The target is an HTH HARE-type domain-containing protein.

Target sequence: MSRALVRVSYQDLVAEMRRRQRSVGALEAKRAKLLKQLRELDRTIKTLAGKGTGAPSARGGGRAKNAMTLTQALEKVLSNKTMTVTDAADAVKDAGYRTNSNNFRTQVNIALIKSGKFKRVGRGQYTVK

Starting nanobody, numbered sequentially: QVKLEESGGGSVQAGGSLRLSCAASGHLDNLVAMGWFRQVPGKEREGVARIGRKFGFTWYADSVRDRFTISQDNAKNTVYLQMNSLKLEDTAIYYCTLERRDEYIPGYYYDVWGQGTQVTVSS

Predicted structure:
């Protein structure tokens, strides 16, 4: 029986791999859409909860964006303190600095070195000049 | 599912003091900070104080700076607001808040709110 299983199998494998790649892409798009819808629902719930119950819907005047630059936040957390780059990055987040950066520690390191407002006082440790 | 249990509100004469407490329980992953907001009926809510969970950095509204002190006991997941030298203008409903970083959406933060406790300052 000439089913050509060997040759059909190769062509079928390539076709199946392409179908799976398209399916993964479709699932990723669906996931992104659902996340966007979830964010929109959360925003609506926050508005409704604040409107009808007296519950606040925003902190201190709606702080969706950072009130200060990264350099200013670093000056605040390093005032009279010495920290490593890692601790300084955590400290500014603790103090309310918001970031979605995967390389935030690197951004902090650059700010500590290049802003002119900080001095190195030990191995990888910084404070305000 | 997070629960916030507030206590310590009440009535006091101007110049007096009150201490608010708020205990958090339940699913506390991604907790960034705890704090207090207040609202006078008919007005917008305002932030009062915030304390970061890991390093304890504080923030205060200008209207309460030097009179109110926020503190925390992380072993009990509890935040406190010591309110000294109270003024008539401090009369409001005080809400405990818990700030969380969203697990799935980078850069998205949201608050969990308590039910509120009344603080009334009289002359």
């Amino acid at each position: 029986m000439s089913r050509a299983l060997v040759r059909v199998s190769y062509q079928d494998l390539v076709a199946e791999m392409r179908r799976r790649q398209r399916s993964v892409g479709a699932l990723e798009a669906k996931r992104a859409k659902l996340l966007k819808q979830l964010r929109e629902l959360d925003r609506t719930i926050k508005t409704l909860a604040g409107k009808g119950t007296g519950a606040p819907s925003a902190r201190g005047g709606g702080r969706a964006k950072n009130a200060m630059t990264l350099t200013q936040a670093l000056e605040k957390v390093l005032s009279n303190k010495t920290m490593t780059v890692t601790d300084a990055a955590d400290a500014v987040k603790d103090a309310g600095y918001r970031t979605n950066s995967n390389n935030f520690r690197t951004q902090v390191n650059i700010a500590l070195i290049k802003s002119g407002k900080f001095k190195r006082v030990g191995r990888g440790q910084y404070t305000v000049k | 599912q997070v629960k916030l249990e507030e206590s310590g509100g009440g009535s006091v004469q101007a110049g007096g003091s009150l201490r608010l407490s708020c205990a958090a329980s339940g699913h506390l992953d991604n907790l960034v900070a705890m704090g207090w907001f207040r609202q006078v009926p008919g007005k917008e809510r305002e932030g009062v104080a915030r304390i970061g969970r890991k390093f304890g950095f504080t923030w205060y509204a200008d209207s309460v700076r030097d009179r109110f002190t926020i503190s925390q006991d992380n072993a009990k997941n509890t935040v406190y607001l010591q309110m000294n030298s109270l003024k008539l203008e401090d009369t409001a409903i005080y809400y405990c808040t818990l700030e969380r970083r969203d697990e799935y959406i980078p850069g998205y933060y949201y608050d969990v709110w308590g039910q509120g406790t009344q603080v009334t300052v009289s002359s």

All structures and effects on binding described here are computed, not measured.

Introducing isoleucine 105 to tyrosine in the binder's CDR3 loop is predicted to leave binding about the same. The ring finds target Leu38, where isoleucine had no stable partner, but the binder shifts and loses packing against target Ala55 and Asp87. The starting design remains the baseline.

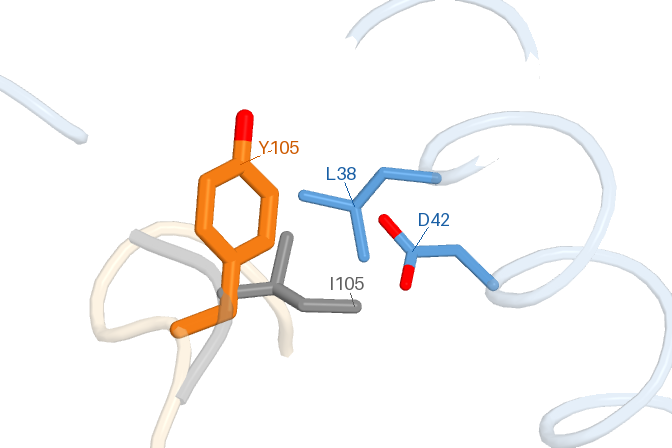
Isoleucine 105 to tyrosine near target Leu38 and Asp42, with the old side chain gray, the new orange and target residues blue. Here and below, any dashes link polar atoms that lie close in one sampled model; the text follows the consensus of the predictions, so the two can differ.

For the candidate with arginine 50 to isoleucine, glycine 56 to asparagine and proline 106 to isoleucine, predicted affinity declines sharply. In CDR2, Arg50 and Gly56 had hydrogen-bonded to target Asp94. Disturbing those bonds may matter, but no reliable pose emerges to show it.

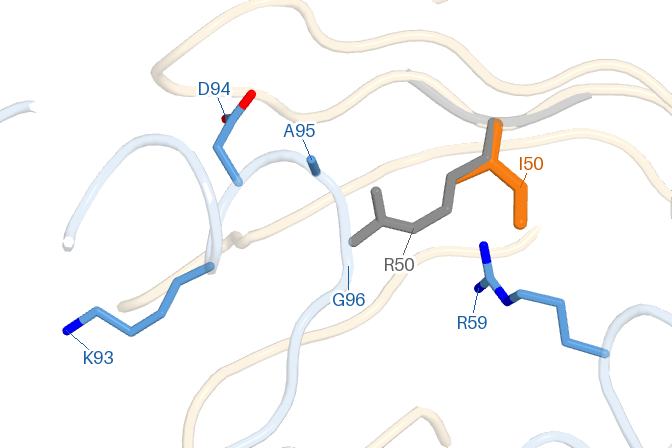
Arginine 50 to isoleucine, overlaid on the baseline pose near target Arg59 and Asp94.

Combining phenylalanine 55 to tryptophan, isoleucine 105 to valine and tyrosine 108 to glycine gives a predicted affinity gain. In CDR2, Trp55 retains packing on target Asp87, Ala91 and Asp94, reaches Met83 and hydrogen-bonds to Asp90. Its larger ring, which carries a hydrogen-bond donor, plausibly suits this partly acidic patch, though the CDR3 replacements may contribute. This candidate becomes the baseline.

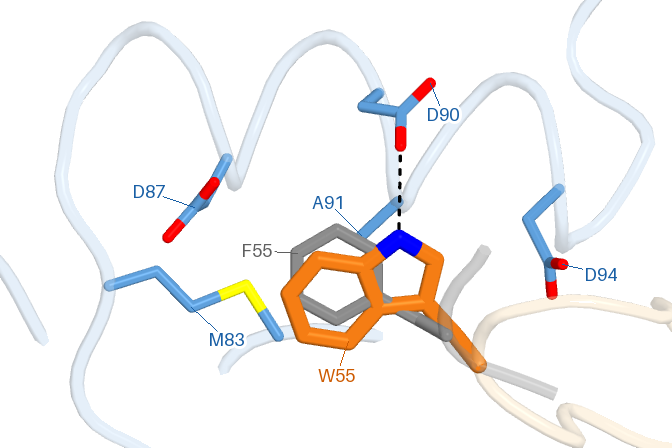
Phenylalanine 55 to tryptophan among target Met83, Asp87, Asp90, Ala91 and Asp94.

Binding is modelled for alanine 33 to glycine, glutamate 103 to arginine and glycine 107 to serine, which together hurt it. Of the original residues, only Gly107 in CDR3 even grazed the target, at Thr99 and Asn100. The new pose is uncertain, leaving the loss unexplained.

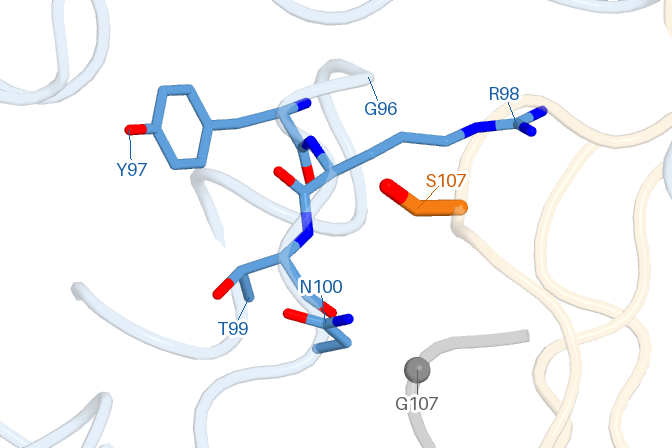
Glycine 107 to serine, overlaid on the baseline pose near target Thr99 and Asn100.

Compared with the baseline, arginine 50 to leucine, phenylalanine 57 to tryptophan and valine 105 to tyrosine are predicted to reduce affinity greatly. The binder cannot be placed reliably. Leucine lacks arginine's means of bonding to the target Asp94 backbone, and tryptophan may crowd the site Phe57 occupied against target Val77, Lys81 and Ala95.

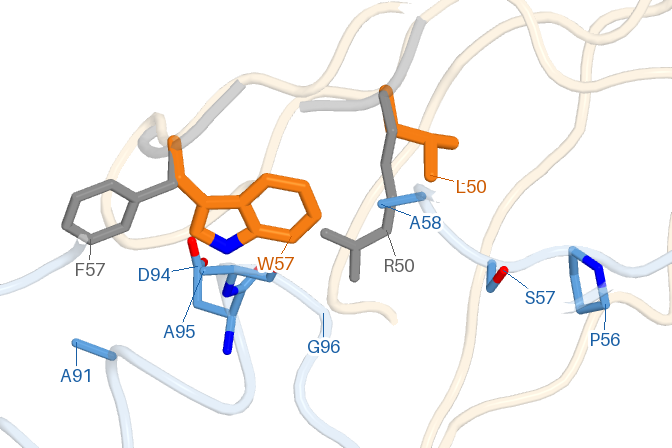
Phenylalanine 57 to tryptophan and arginine 50 to leucine, overlaid on the baseline pose near target Asp94 and Ala95.

Introducing glycine 56 to arginine, glycine 107 to valine and tyrosine 109 to lysine is expected to lower binding. In CDR3, Tyr109 lay against target Arg98, whereas lysine, which shares that residue's charge, finds no lasting partner. Binder Arg56 makes a backbone hydrogen bond to target Asp94, but Trp55 loses its bond to target Asp90, so several causes are possible.

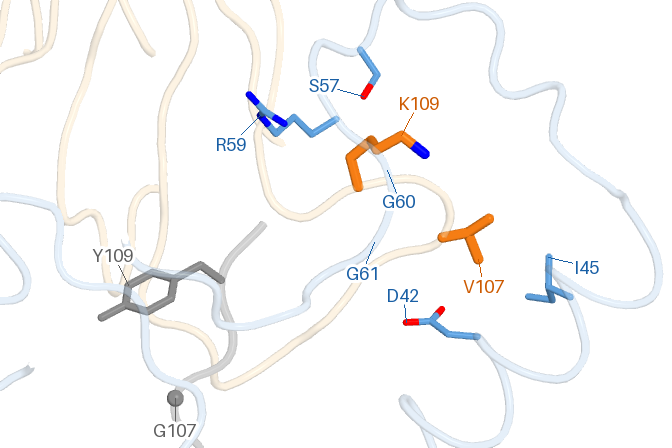
Tyrosine 109 to lysine and glycine 107 to valine, with target Asp42, Ile45 and Arg59.

For the candidate with phenylalanine 57 to isoleucine, aspartate 102 to asparagine and valine 105 to tyrosine, computed affinity declines. Ile57 still covers target Val77 and Ala95, and Tyr105 reaches target Ile45 and Ala49. However, the shifted pose separates binder Tyr109 from target Arg98, which may outweigh the new contacts.

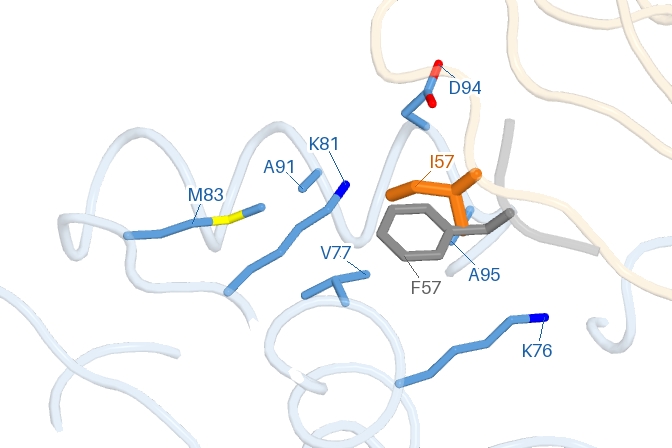
Phenylalanine 57 to isoleucine beside target Val77, Ala91 and Ala95.

Arginine 50 to glycine alone gives a large predicted affinity loss, with no dependable pose. Removing this side chain removes its hydrogen bond to the target Asp94 backbone, suggesting that it anchors CDR2.

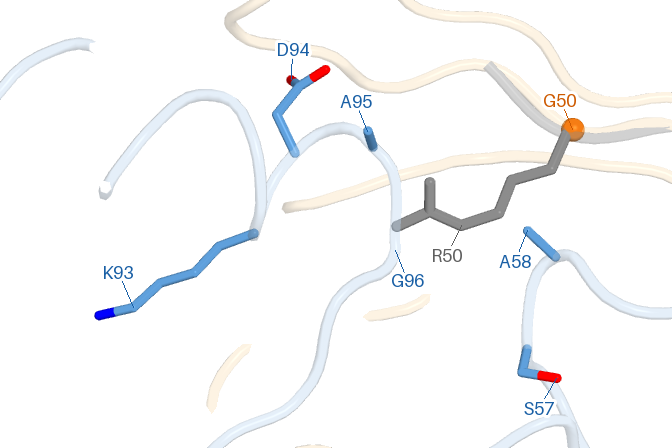
Arginine 50 to glycine, overlaid on the baseline pose near target Asp94 and Ala95.

Binding is modelled for glycine 56 to serine, phenylalanine 57 to arginine and glycine 107 to serine, which hurt it severely. No trustworthy pose results. One likely cost is putting a charge where the binder's phenyl ring met nonpolar target Val77 and Ala95.

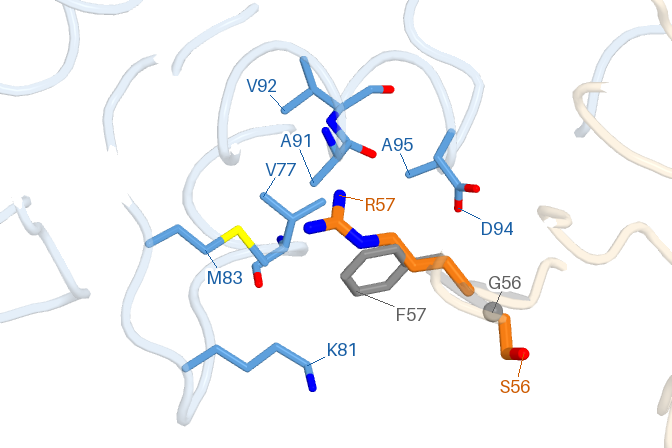
Phenylalanine 57 to arginine and glycine 56 to serine, overlaid on the baseline pose near target Val77 and Asp94.

Compared with the baseline, arginine 100 to phenylalanine, valine 105 to tyrosine and glycine 107 to serine are predicted to enhance affinity. Neither new ring holds a target contact, and Ser107 only brushes target Gly61, Thr99 and Asn100. The benefit may be indirect, since the pose shifts and binder Pro106 gains a backbone hydrogen bond to target Asn100. All three CDR3 replacements are kept.

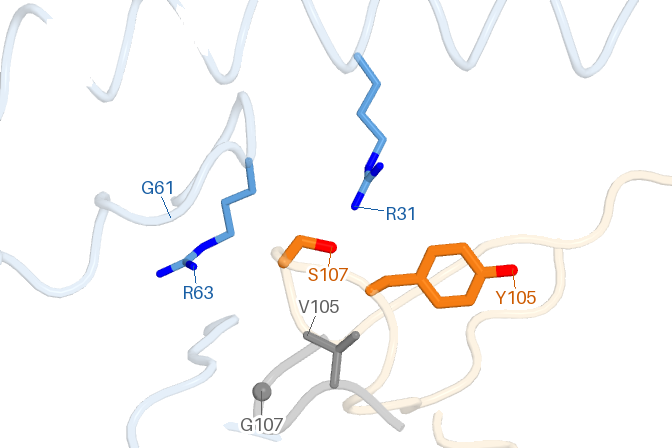
Glycine 107 to serine and valine 105 to tyrosine, with target Arg31, Gly61 and Arg63.

Introducing glycine 52 to tyrosine is predicted to lower binding greatly. This CDR2 glycine sat just within reach of target Asp94. The new pose is unresolved, but a bulky ring probably cannot fit there.

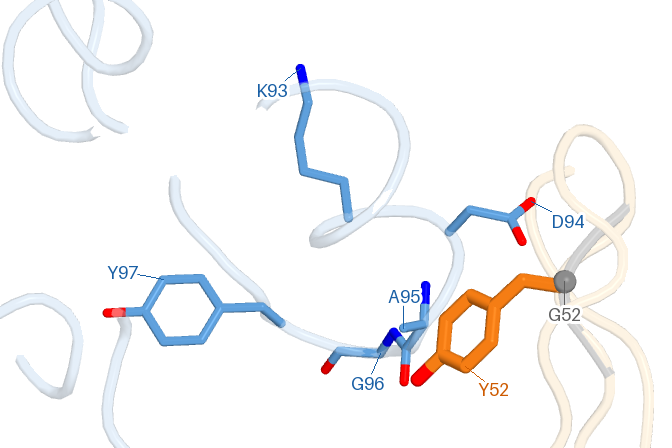
Glycine 52 to tyrosine, overlaid on the baseline pose near target Lys93 and Asp94.

For the glutamate 99 to aspartate candidate, predicted affinity declines. This CDR3 residue keeps its salt bridge with target Arg98 but no longer packs against it, and the pose shifts. Aspartate is one methylene shorter, so reach appears to matter alongside charge.

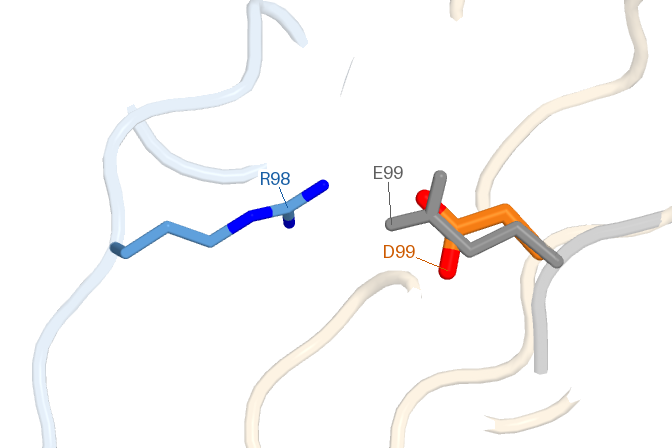
Glutamate 99 to aspartate beside target Arg98.

Tyrosine 110 to leucine gives a predicted affinity gain and joins the baseline. Neither side chain at this CDR3 position consistently touches the target in this comparison, so contacts do not explain the improvement.

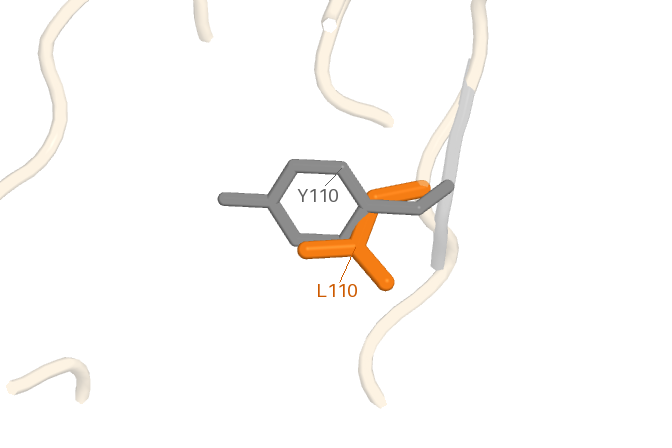
Tyrosine 110 to leucine, with no target residue near enough to draw.

Binding is modelled for arginine 50 to aspartate, which hurts it severely and leaves no credible pose. Arg50 lay near positively charged target Lys65, so an acid might seem attractive. Yet aspartate cannot donate the hydrogen bond to the target Asp94 backbone, which apparently matters more.

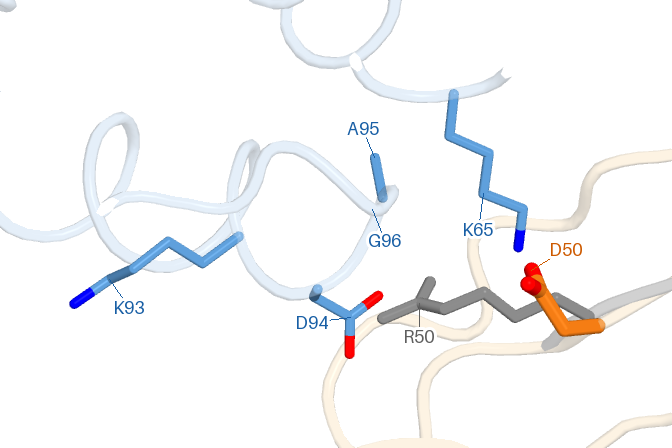
Arginine 50 to aspartate, overlaid on the baseline pose near target Lys65 and Asp94.

Compared with the baseline, threonine 58 to glutamate, arginine 101 to phenylalanine and aspartate 111 to arginine are predicted to reduce affinity greatly. The first two lose hydrogen bonds to target Lys76 and Thr99, respectively. The third trades a salt bridge with target Arg98 for neighbouring positive charges. Each could contribute.

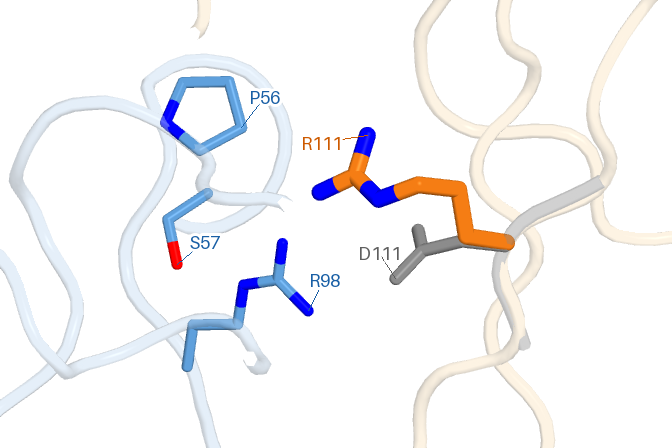
Aspartate 111 to arginine near target Pro56, Ser57 and Arg98.

Introducing aspartate 29 to tyrosine, tryptophan 59 to asparagine and glutamate 103 to arginine is expected to raise binding. In CDR2, Asn59 exchanges packing on target Ala64 for a hydrogen bond to the target Ala95 backbone. Arg103 hydrogen-bonds to target Asn100 and Asn102, where glutamate had no stable partner, while Tyr29 in CDR1 stays unengaged. The new bonds plausibly help, although Arg103 also appeared in an earlier losing combination. All three are carried forward.

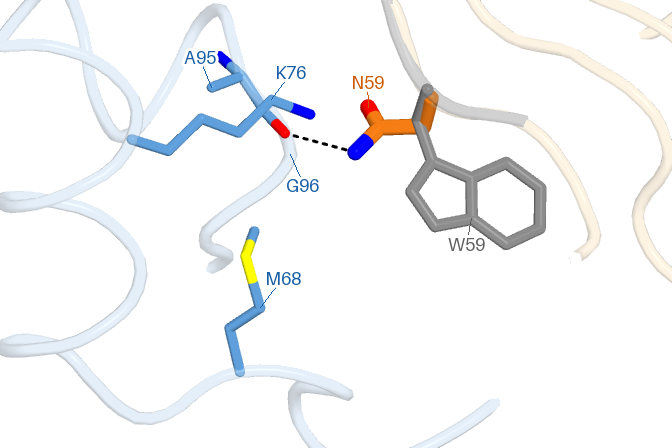
Tryptophan 59 to asparagine near target Met68, Lys76 and Ala95.

For the candidate with tyrosine 29 to glycine, asparagine 59 to glutamate and glycine 108 to leucine, predicted affinity declines sharply. Glutamate cannot donate asparagine's bond to target Ala95. Leu108 makes only glancing contact and may reshape CDR3, where Tyr105 loses its backbone bond to target Asn100.

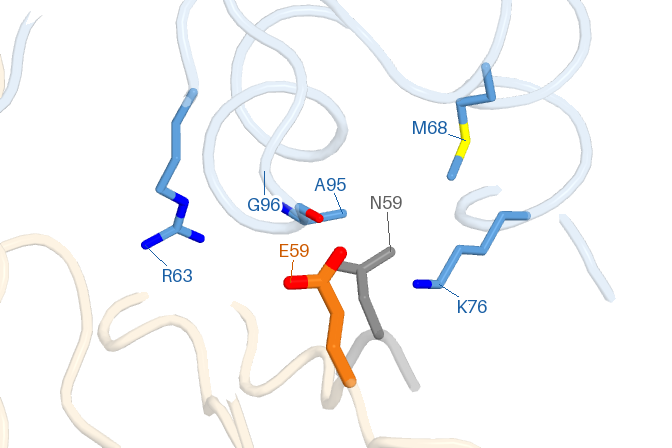
Asparagine 59 to glutamate near target Arg63, Lys76 and Ala95.

Asparagine 59 to proline gives a predicted affinity loss. The hydrogen bond to target Ala95 disappears, as does the backbone bond between binder Thr58 and target Lys76. Proline offers no donor, and its rigid ring may distort the adjoining backbone.

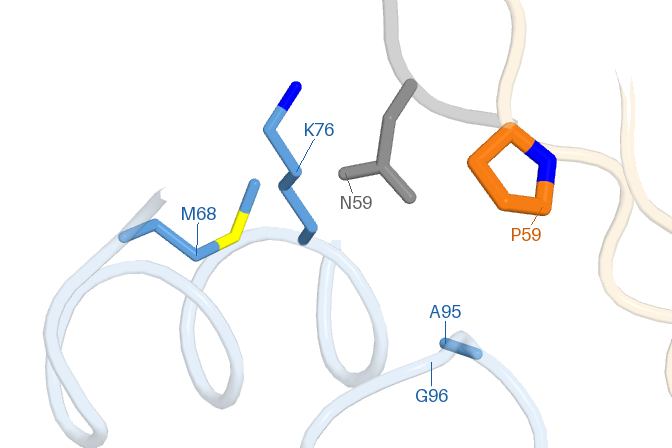
Asparagine 59 to proline near target Lys76, Ala95 and Gly96.

The best design is the baseline carrying Tyr29, Trp55, Asn59, Phe100, Arg103, Tyr105, Ser107, Gly108 and Leu110. Its predicted binding is far better than the starting nanobody's, and its interface is modelled with moderate confidence.

Final sequence: QVKLEESGGGSVQAGGSLRLSCAASGHLYNLVAMGWFRQVPGKEREGVARIGRKWGFTNYADSVRDRFTISQDNAKNTVYLQMNSLKLEDTAIYYCTLEFRDRYYPSGYLDVWGQGTQVTVSS

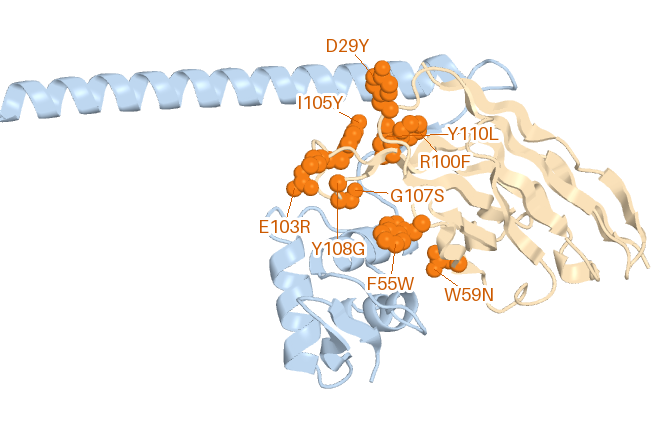
The final complex, with the target pale blue, the binder pale orange and replaced side chains as orange spheres.

The predictions favor a binder whose CDR2 grips the helix around target Asp94. That means arginine at binder position 50, glycine at 52, backbone hydrogen bonds from 53 through 57, tryptophan and phenylalanine at 55 and 57, and a hydrogen-bond donor such as asparagine at 59. In CDR3, they favor Glu99, Tyr109 and Asp111 surrounding target Arg98, with Arg101 and Arg103 bonding to the adjoining target loop. Leucine is preferred to tyrosine at 110, and in the final model it rests against target Ala58 and Arg59.

The clearest things to avoid are removing binder Arg50, adding bulk at 52, placing proline at 59 and shortening Glu99. Positive charges at binder positions 57, 109 and 111 also look unfavorable, though that evidence comes only from combined replacements.